Scientist: The target is YhcF, a GntR-family DNA-binding transcriptional regulator from Staphylococcaceae.

Target sequence: MSNLLNEKMPIYEQIRNWLADQIIDETLTEDDKIPSTNEIVTYFKVNHITVSKGVTELVDEGVLYKKRGVGMFVAEGAREKLLASRRQGFVENYLKPMLEEAKKLDLSESDIQKMIDKNGSESE

Starting nanobody, numbered sequentially along the chain: QVQLVESGGGLVQAGGSLRLSCAASGRTSRLKAAGWFRQAPGKEREFVAAINLLIGITYYADSVKGRFTISRDNAKNTVYLQMNSLKPEDTAVYYCAAALQFSDDYYDENKYDYWGQGTQVTVSS

Predicted starting complex, target first:
Amino acid sequence: MSNLLNEKMPIYEQIRNWLADQIIDETLTEDDKIPSTNEIVTYFKVNHITVSKGVTELVDEGVLYKKRGVGMFVAEGAREKLLASRRQGFVENYLKPMLEEAKKLDLSESDIQKMIDKNGSESE
Amino acid sequence: QVQLVESGGGLVQAGGSLRLSCAASGRTSRLKAAGWFRQAPGKEREFVAAINLLIGITYYADSVKGRFTISRDNAKNTVYLQMNSLKPEDTAVYYCAAALQFSDDYYDENKYDYWGQGTQVTVSS
């Protein structure tokens, strides 16, 4: 597990995404407690306000829920909700950029399909 | 279901070192934390060290800080306790424990869901 943060996006968003990835990957599942704010602060070497902002976004989205005085837990349906959001963003964040680069390289839709067929088998 | 097996115990002179291993098997992917506890004859079992298995943050009892180091190898599903500068009062049966949840109190043995059989560590003066 890498604890690297970069400067290309806000740190709180990177922490949010790191937690979301654990839920999507099923490292954290429904009703699991997430690591404490103090542990996340120590791990990323960032301040509590930044961690709290990232966690709170997931609570507001219904991905996490709070038990007062106990901590934050993975909500029912969290993985499905995150997957739906990630799939909606897939076109904008991956497909469109890929298609724009393909256009620059004079790759046809047929060329792209052949590349998908070749590399899809390999990645398994 | 998870099974924990400790190894590496034995007899050692004061000032010496030992390394304990705790190998986990079964459905280990859901484990969130691991720890070591110890019990000397006639005493209650006490916390020694713990590690958050996701992010690697460690916790130690005051009596072992600076002498013991807990670590993990997630690929081998194994947790280690390196014990240096051993003292006769470290003599105990050492138990590996694992938890299904991250905790706000790793010192509390009731937070651990699985336990090993224990391994004897004897430190002679």
């Amino acid at each position: 597990m890498s604890n690297l943060l970069n400067e290309k996006m806000p740190i709180y968003e990177q922490i949010r995404n790191w937690l979301a990835d654990q839920i999507i990957d099923e490292t954290l599942t429904e009703d699991d407690k997430i690591p404490s704010t103090n542990e996340i602060v120590t791990y990323f070497k960032v301040n509590h306000i930044t961690v709290s902002k990232g966690v709170t976004e997931l609570v507001d989205e219904g991905v996490l829920y709070k038990k007062r005085g106990v901590g934050m837990f993975v909500a029912e349906g969290a993985r499905e909700k995150l997957l739906a959001s990630r799939r909606q963003g897939f076109v904008e964040n991956y497909l469109k950029p890929m298609l724009e680069e393909a256009k620059k390289l004079d790759l046809s839709e047929s060329d792209i399909q052949k590349m998908i067929d070749k590399n899809g088998s390999e990645s398994e | 279901q998870v099974q924990l097996v400790e190894s590496g115990g034995g007899l050692v002179q004061a000032g010496g070192s030992l390394r304990l291993s705790c190998a986990a098997s079964g459905r280990t992917s859901r484990l969130k934390a691991a720890g070591w506890f110890r019990q000397a004859p006639g005493k209650e079992r006490e916390f020694v060290a713990a590690i958050n298995l996701l992010i690697g943050i460690t916790y130690y009892a005051d009596s072992v800080k600076g002498r013991f180091t807990i670590s993990r190898d997630n690929a081998k599903n194994t947790v280690y306790l390196q014990m240096n500068s051993l003292k006769p009062e470290d003599t105990a049966v050492y138990y590996c424990a694992a938890a299904l949840q991250f905790s706000d109190d790793y010192y509390d043995e009731n937070k651990y869901d699985y336990w090993g059989q224990g391994t004897q560590v004897t430190v002679s003066s």

All structures and changes in binding here are predicted, not measured. Does N52F represent an improvement?

Colleague: No, a large predicted regression, so the starting design remains our template. In the binder's CDR2, Asn52 hydrogen-bonds to the target's Glu39. Phenylalanine cannot make that bond and may be too bulky, and the mutant has no reliable docked position.

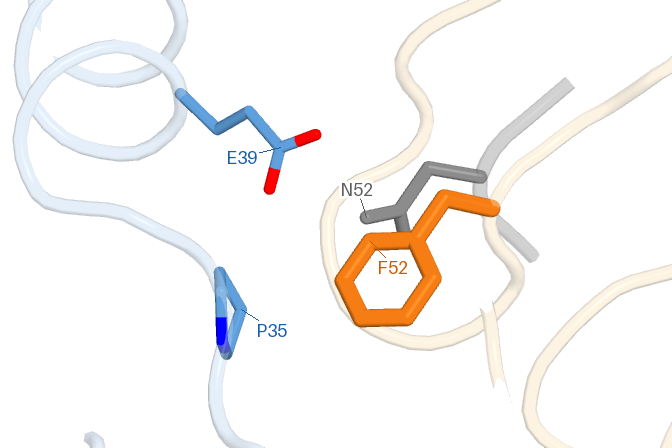
N52F near the target's Pro35 and Glu39, with the old side chain gray, the new one orange and target residues blue. Dashes in these pictures mark polar contacts in a single prediction; only those that persist from model to model count as bonds in the text.

Scientist: Compared with the template, does I57L/F102L improve binding?

Colleague: Yes, predicted binding improves, and this becomes the template. In CDR2, Leu57 keeps isoleucine's contact with the target's Thr42 and adds Glu39. In CDR3, Leu102 stays against the target's Pro35 but gives up Ile34, while neighbouring Gln101 gains a hydrogen bond to the target's Asp31 backbone. Either mutation could be responsible.

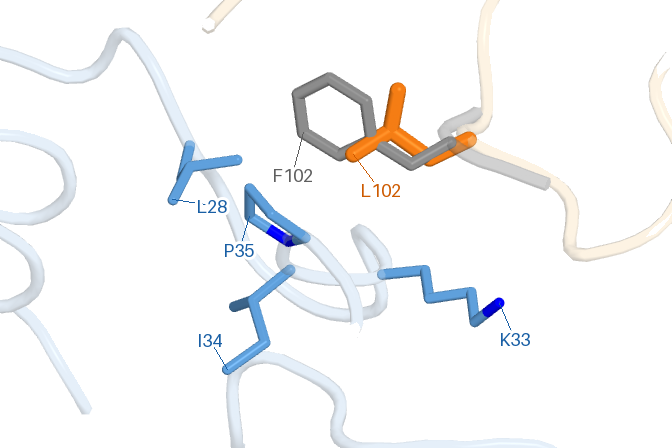
F102L beside the target's Leu28, Lys33, Ile34 and Pro35.

Scientist: Is N52P/I55H predicted to strengthen or weaken binding?

Colleague: To weaken it greatly, leaving no convincing complex. Proline cannot supply Asn52's hydrogen bond to the target's Glu39, and histidine puts a polar ring where Ile55 rests against the target's Trp18, Pro35, Glu39 and Tyr43. Both could hurt.

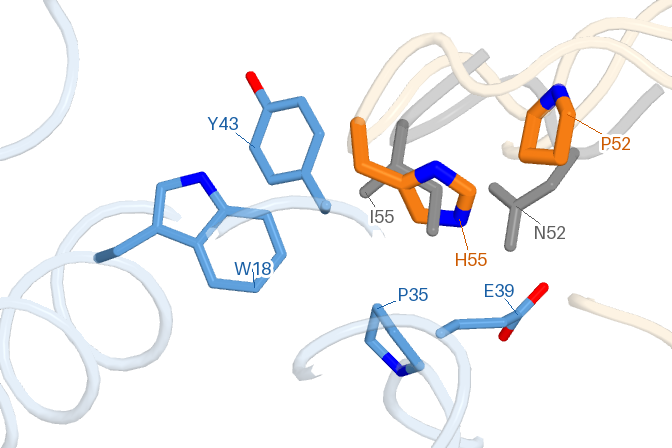
N52P/I55H with the target's Trp18, Pro35, Glu39 and Tyr43.

Scientist: Would I55L make the binder worse or better?

Colleague: Better, by prediction, and it joins the template. Leu55 touches the same target residues as isoleucine, so moving the side chain's branch point may simply suit this largely aromatic patch. In CDR1, Arg30 also gains a hydrogen bond to the target's Thr29.

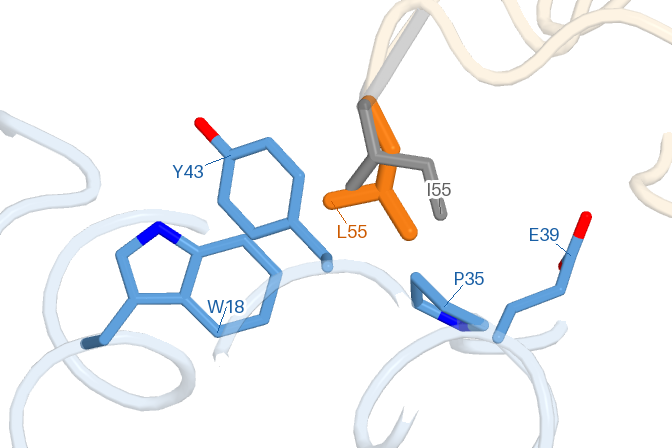
I55L among the target's Trp18, Pro35, Glu39 and Tyr43.

Scientist: Does R30N/L54A do anything to binding?

Colleague: Yes, it sharply weakens modelled binding. The binder loses Arg30's hydrogen bond to the target's Thr29 and salt bridge to Asp32, along with Leu54's packing against the target's Leu28 and Pro35. Neither replacement keeps a stable contact, probably because both are too short.

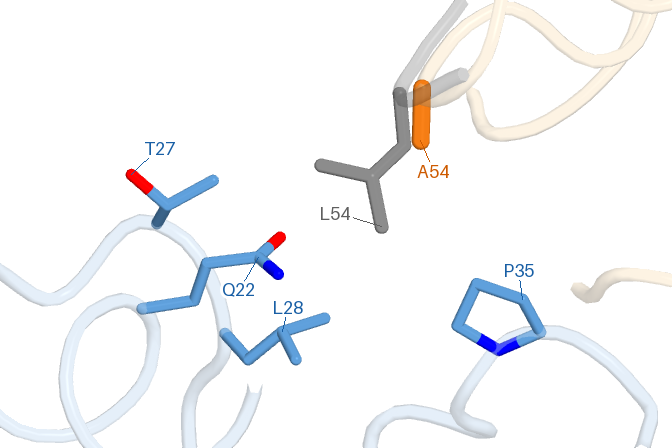
L54A near the target's Gln22, Thr27, Leu28 and Pro35.

Scientist: Is binding impaired by L57G?

Colleague: Yes, predicted binding is badly impaired. Leu57 lies against Glu39 and Thr42 on a target helix, and glycine has no side chain to cover them. Hydrogen bonds gained elsewhere by the binder's Lys32 and Gln101 apparently cannot compensate.

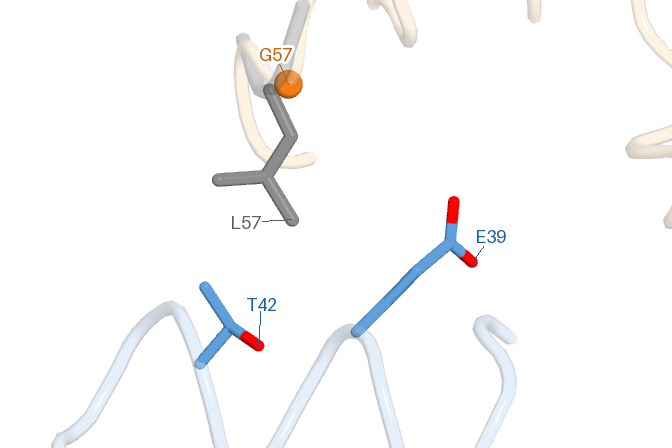
L57G beside the target's Glu39 and Thr42.

Scientist: Is R30G/S103T an improvement?

Colleague: No, computed binding is neither better nor worse, so the template stays. Gly30 gives up arginine's links to the target's Thr29 and Asp32, while CDR3 position 103 only grazes the target as either serine or threonine. Arg30 therefore looks dispensable, unless Thr103 offsets its loss.

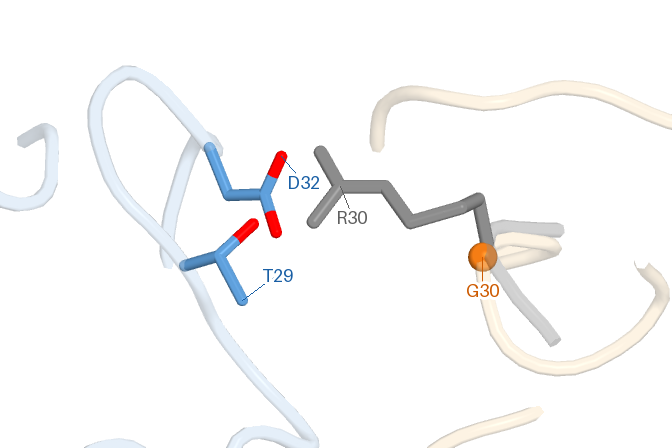
R30G with the target's Thr29 and Asp32.

Scientist: Against the template, does R30Q/L102I bind better?

Colleague: No, predicted binding declines steeply. Gln30 loses arginine's contacts. Ile102 still meets the target's Pro35, and its backbone bonds to Lys33, but the binder's Gln101 loses its hold on the target's Asp31 and Asp32. Branching close to the backbone may disturb CDR3, though this pair doesn't isolate that effect.

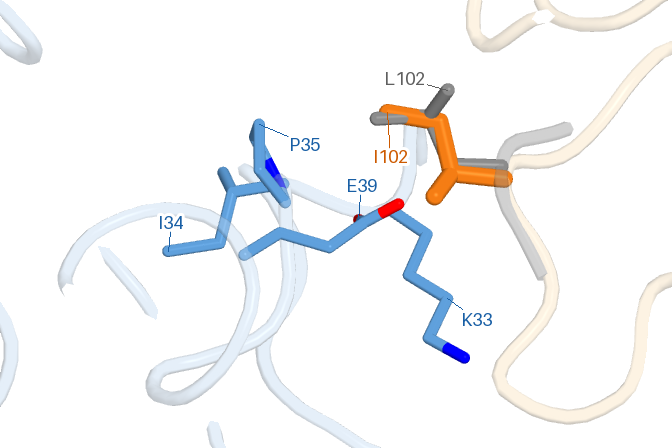
L102I near the target's Lys33, Ile34, Pro35 and Glu39.

Scientist: Should we expect L55Y/L102I to strengthen or weaken binding?

Colleague: The prediction is much weaker binding. Tyr55 adds a hydrogen bond to the target's Gln22 but leaves Glu39, while Ile102 stays on Pro35. The binder's Leu54 trades the target's Leu28 and Pro35 for Thr27, and Leu57 comes off the target's Thr42. The larger ring may displace its CDR2 neighbours, though Ile102 could contribute too.

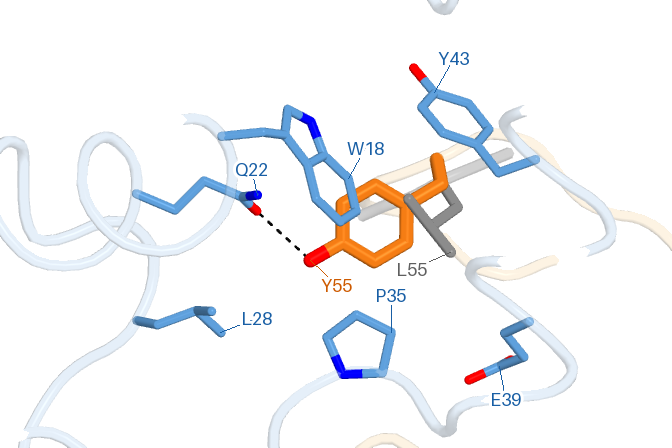
L55Y among the target's Trp18, Gln22, Leu28, Pro35, Glu39 and Tyr43.

Scientist: Hypothetically, is L54D/Y59F better or worse?

Colleague: Far worse in the prediction, with no dependable binding arrangement. Aspartate brings charge to where Leu54 meets the target's nonpolar Leu28 and Pro35. Also in CDR2, phenylalanine lacks the hydroxyl through which Tyr59 bonds to the target's Glu39. Either could be costly.

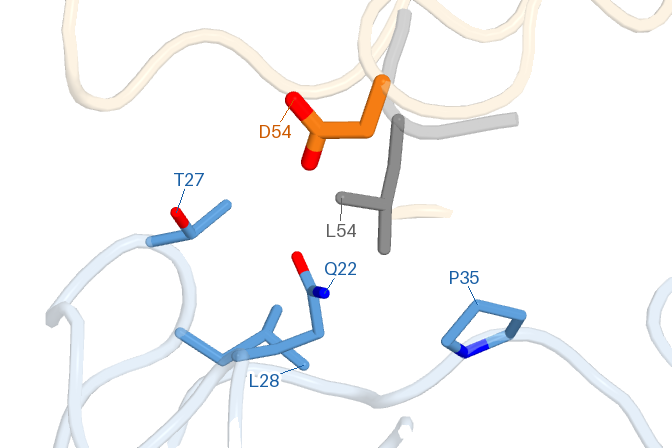
L54D, overlaid on the template's pose, with the target's Gln22, Thr27, Leu28 and Pro35.

Scientist: Does L102Q affect binding at all?

Colleague: Yes, it weakens predicted binding. Gln102 keeps leucine's contact with the target's Pro35 and adds Lys33 and Ile34, so the contacts alone don't explain it. Perhaps partly burying an amide without a hydrogen-bond partner carries a penalty.

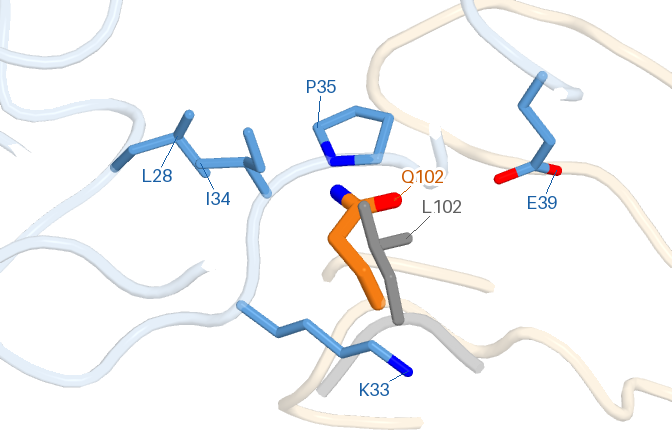
L102Q beside the target's Leu28, Lys33, Ile34, Pro35 and Glu39.

Scientist: Does L55W/Q101L impair binding?

Colleague: Yes, the predicted loss is severe, and the mutant's placement is uncertain. Tryptophan may overfill Leu55's space by the target's Trp18 and Tyr43. Leucine's side chain also cannot reproduce Gln101's hydrogen bonds to the target backbone at Asp31 and Lys33.

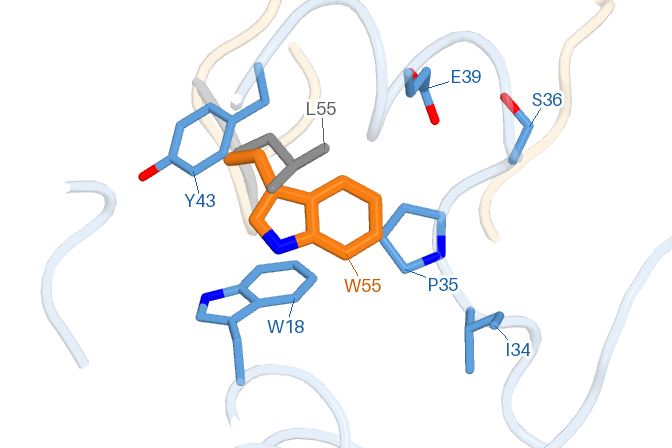
L55W, overlaid on the template's pose, with the target's Trp18, Ile34, Pro35, Ser36, Glu39 and Tyr43.

Scientist: Does L54M/Y107G represent an improvement?

Colleague: Yes, a predicted improvement, and both mutations enter the template. Met54 retains the target's Leu28 and Pro35 and reaches Trp18 and Gln22, plausibly because it is longer and more flexible. The binder's Arg30 gains a bond to the target's Glu26 backbone. CDR3 position 107 has no lasting contact before or after, but glycine could alter the loop, so the credit remains unassigned.

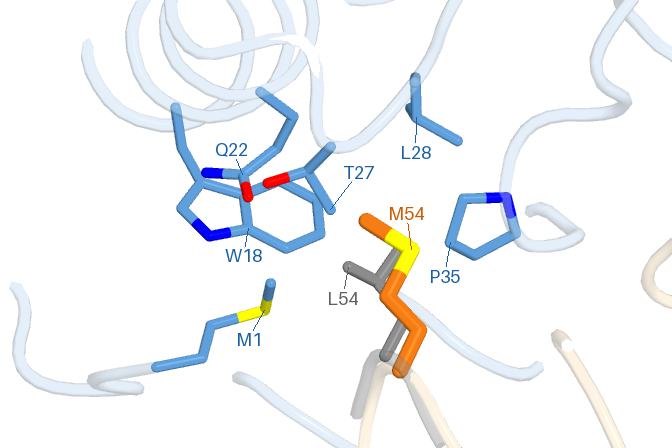
L54M among the target's Met1, Trp18, Gln22, Thr27, Leu28 and Pro35.

Scientist: Compared with that template, does R30N/L102W improve binding?

Colleague: No, modelled binding falls a long way. Asn30 loses arginine's contacts with the target's Glu26, Thr29 and Asp32. Trp102 spreads beyond the target's Pro35 onto Leu28, Lys33 and Ile34, yet the binder's Gln101 loses its bond to Asp31. Broader packing apparently doesn't offset the losses.

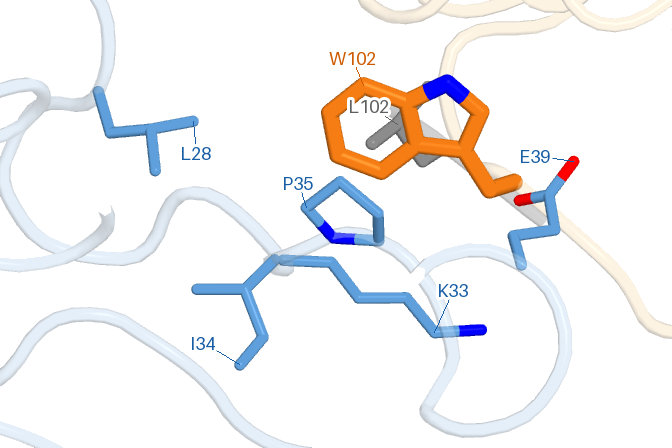
L102W near the target's Leu28, Lys33, Ile34, Pro35 and Glu39.

Scientist: Is M54V/Q101E predicted to strengthen or weaken binding?

Colleague: To weaken it. The shorter Val54 keeps the target's Leu28 and Pro35 but misses Trp18 and Gln22. Glu101 rests against the target's Lys33 without glutamine's hydrogen bonds to the backbone, and its charge may be unwelcome near the target's Asp31 and Asp32.

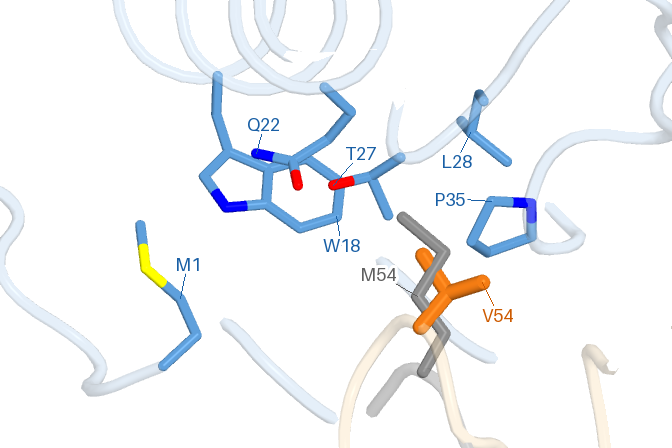
M54V with the target's Met1, Trp18, Gln22, Thr27, Leu28 and Pro35.

Scientist: Would Y59G/L102I make binding worse or better?

Colleague: Much worse, as computed, with no well-defined complex. Glycine removes Tyr59's packing and hydrogen bond at the target's Glu39, while isoleucine reshapes the side chain facing Pro35. Every mutant carrying L102I fares very poorly, but each has another mutation too.

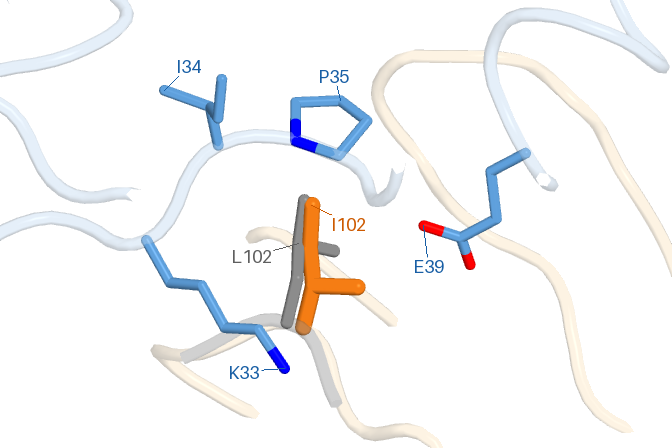
L102I beside the target's Lys33, Ile34, Pro35 and Glu39.

Scientist: Which design is best overall?

Colleague: The one carrying L54M/I55L/I57L/F102L/Y107G. It is predicted to bind far better than the start, with a confidently modelled interface.

Its sequence: QVQLVESGGGLVQAGGSLRLSCAASGRTSRLKAAGWFRQAPGKEREFVAAINLMLGLTYYADSVKGRFTISRDNAKNTVYLQMNSLKPEDTAVYYCAAALQLSDDYGDENKYDYWGQGTQVTVSS

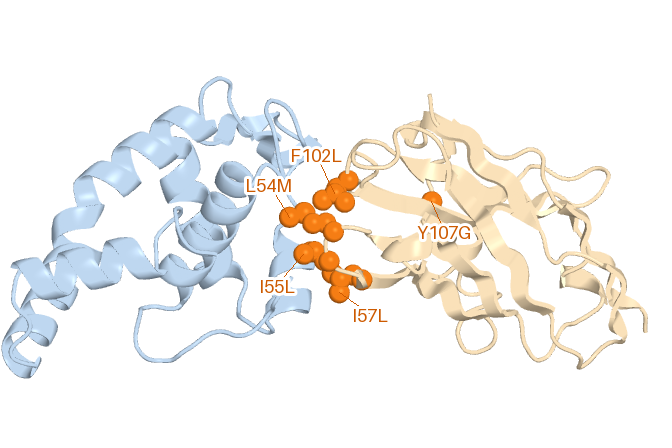
The whole final complex, with the target pale blue, the binder pale orange and side chains that differ from the start as orange spheres.

Scientist: What does this target want from a binder?

Colleague: The predictions favor medium-sized, nonaromatic hydrophobic side chains: Met54 across the target's Trp18, Gln22, Leu28 and Pro35, Leu55 against its Trp18 and Tyr43, Leu57 on its Glu39 and Thr42, and Leu102 on its Pro35.

They also favor keeping the binder's hydrogen-bond donors: Asn52, Tyr59 and Tyr106 around the target's Glu39, and Gln101 at the backbone of its Asp31 and Lys33. The binder's Arg30 and Lys32 pair with the target's Asp32, although Arg30 appears replaceable in one mutant, and Lys32 and Tyr106 are untested.

The single mutations argue against phenylalanine at binder position 52, glycine at 57 and glutamine at 102. Less directly, the paired ones argue against rings at 55, short or charged residues at 54, replacing Tyr59 or Gln101, and isoleucine or tryptophan at 102. Extra contact alone is a poor guide, especially when neighbouring residues lose theirs.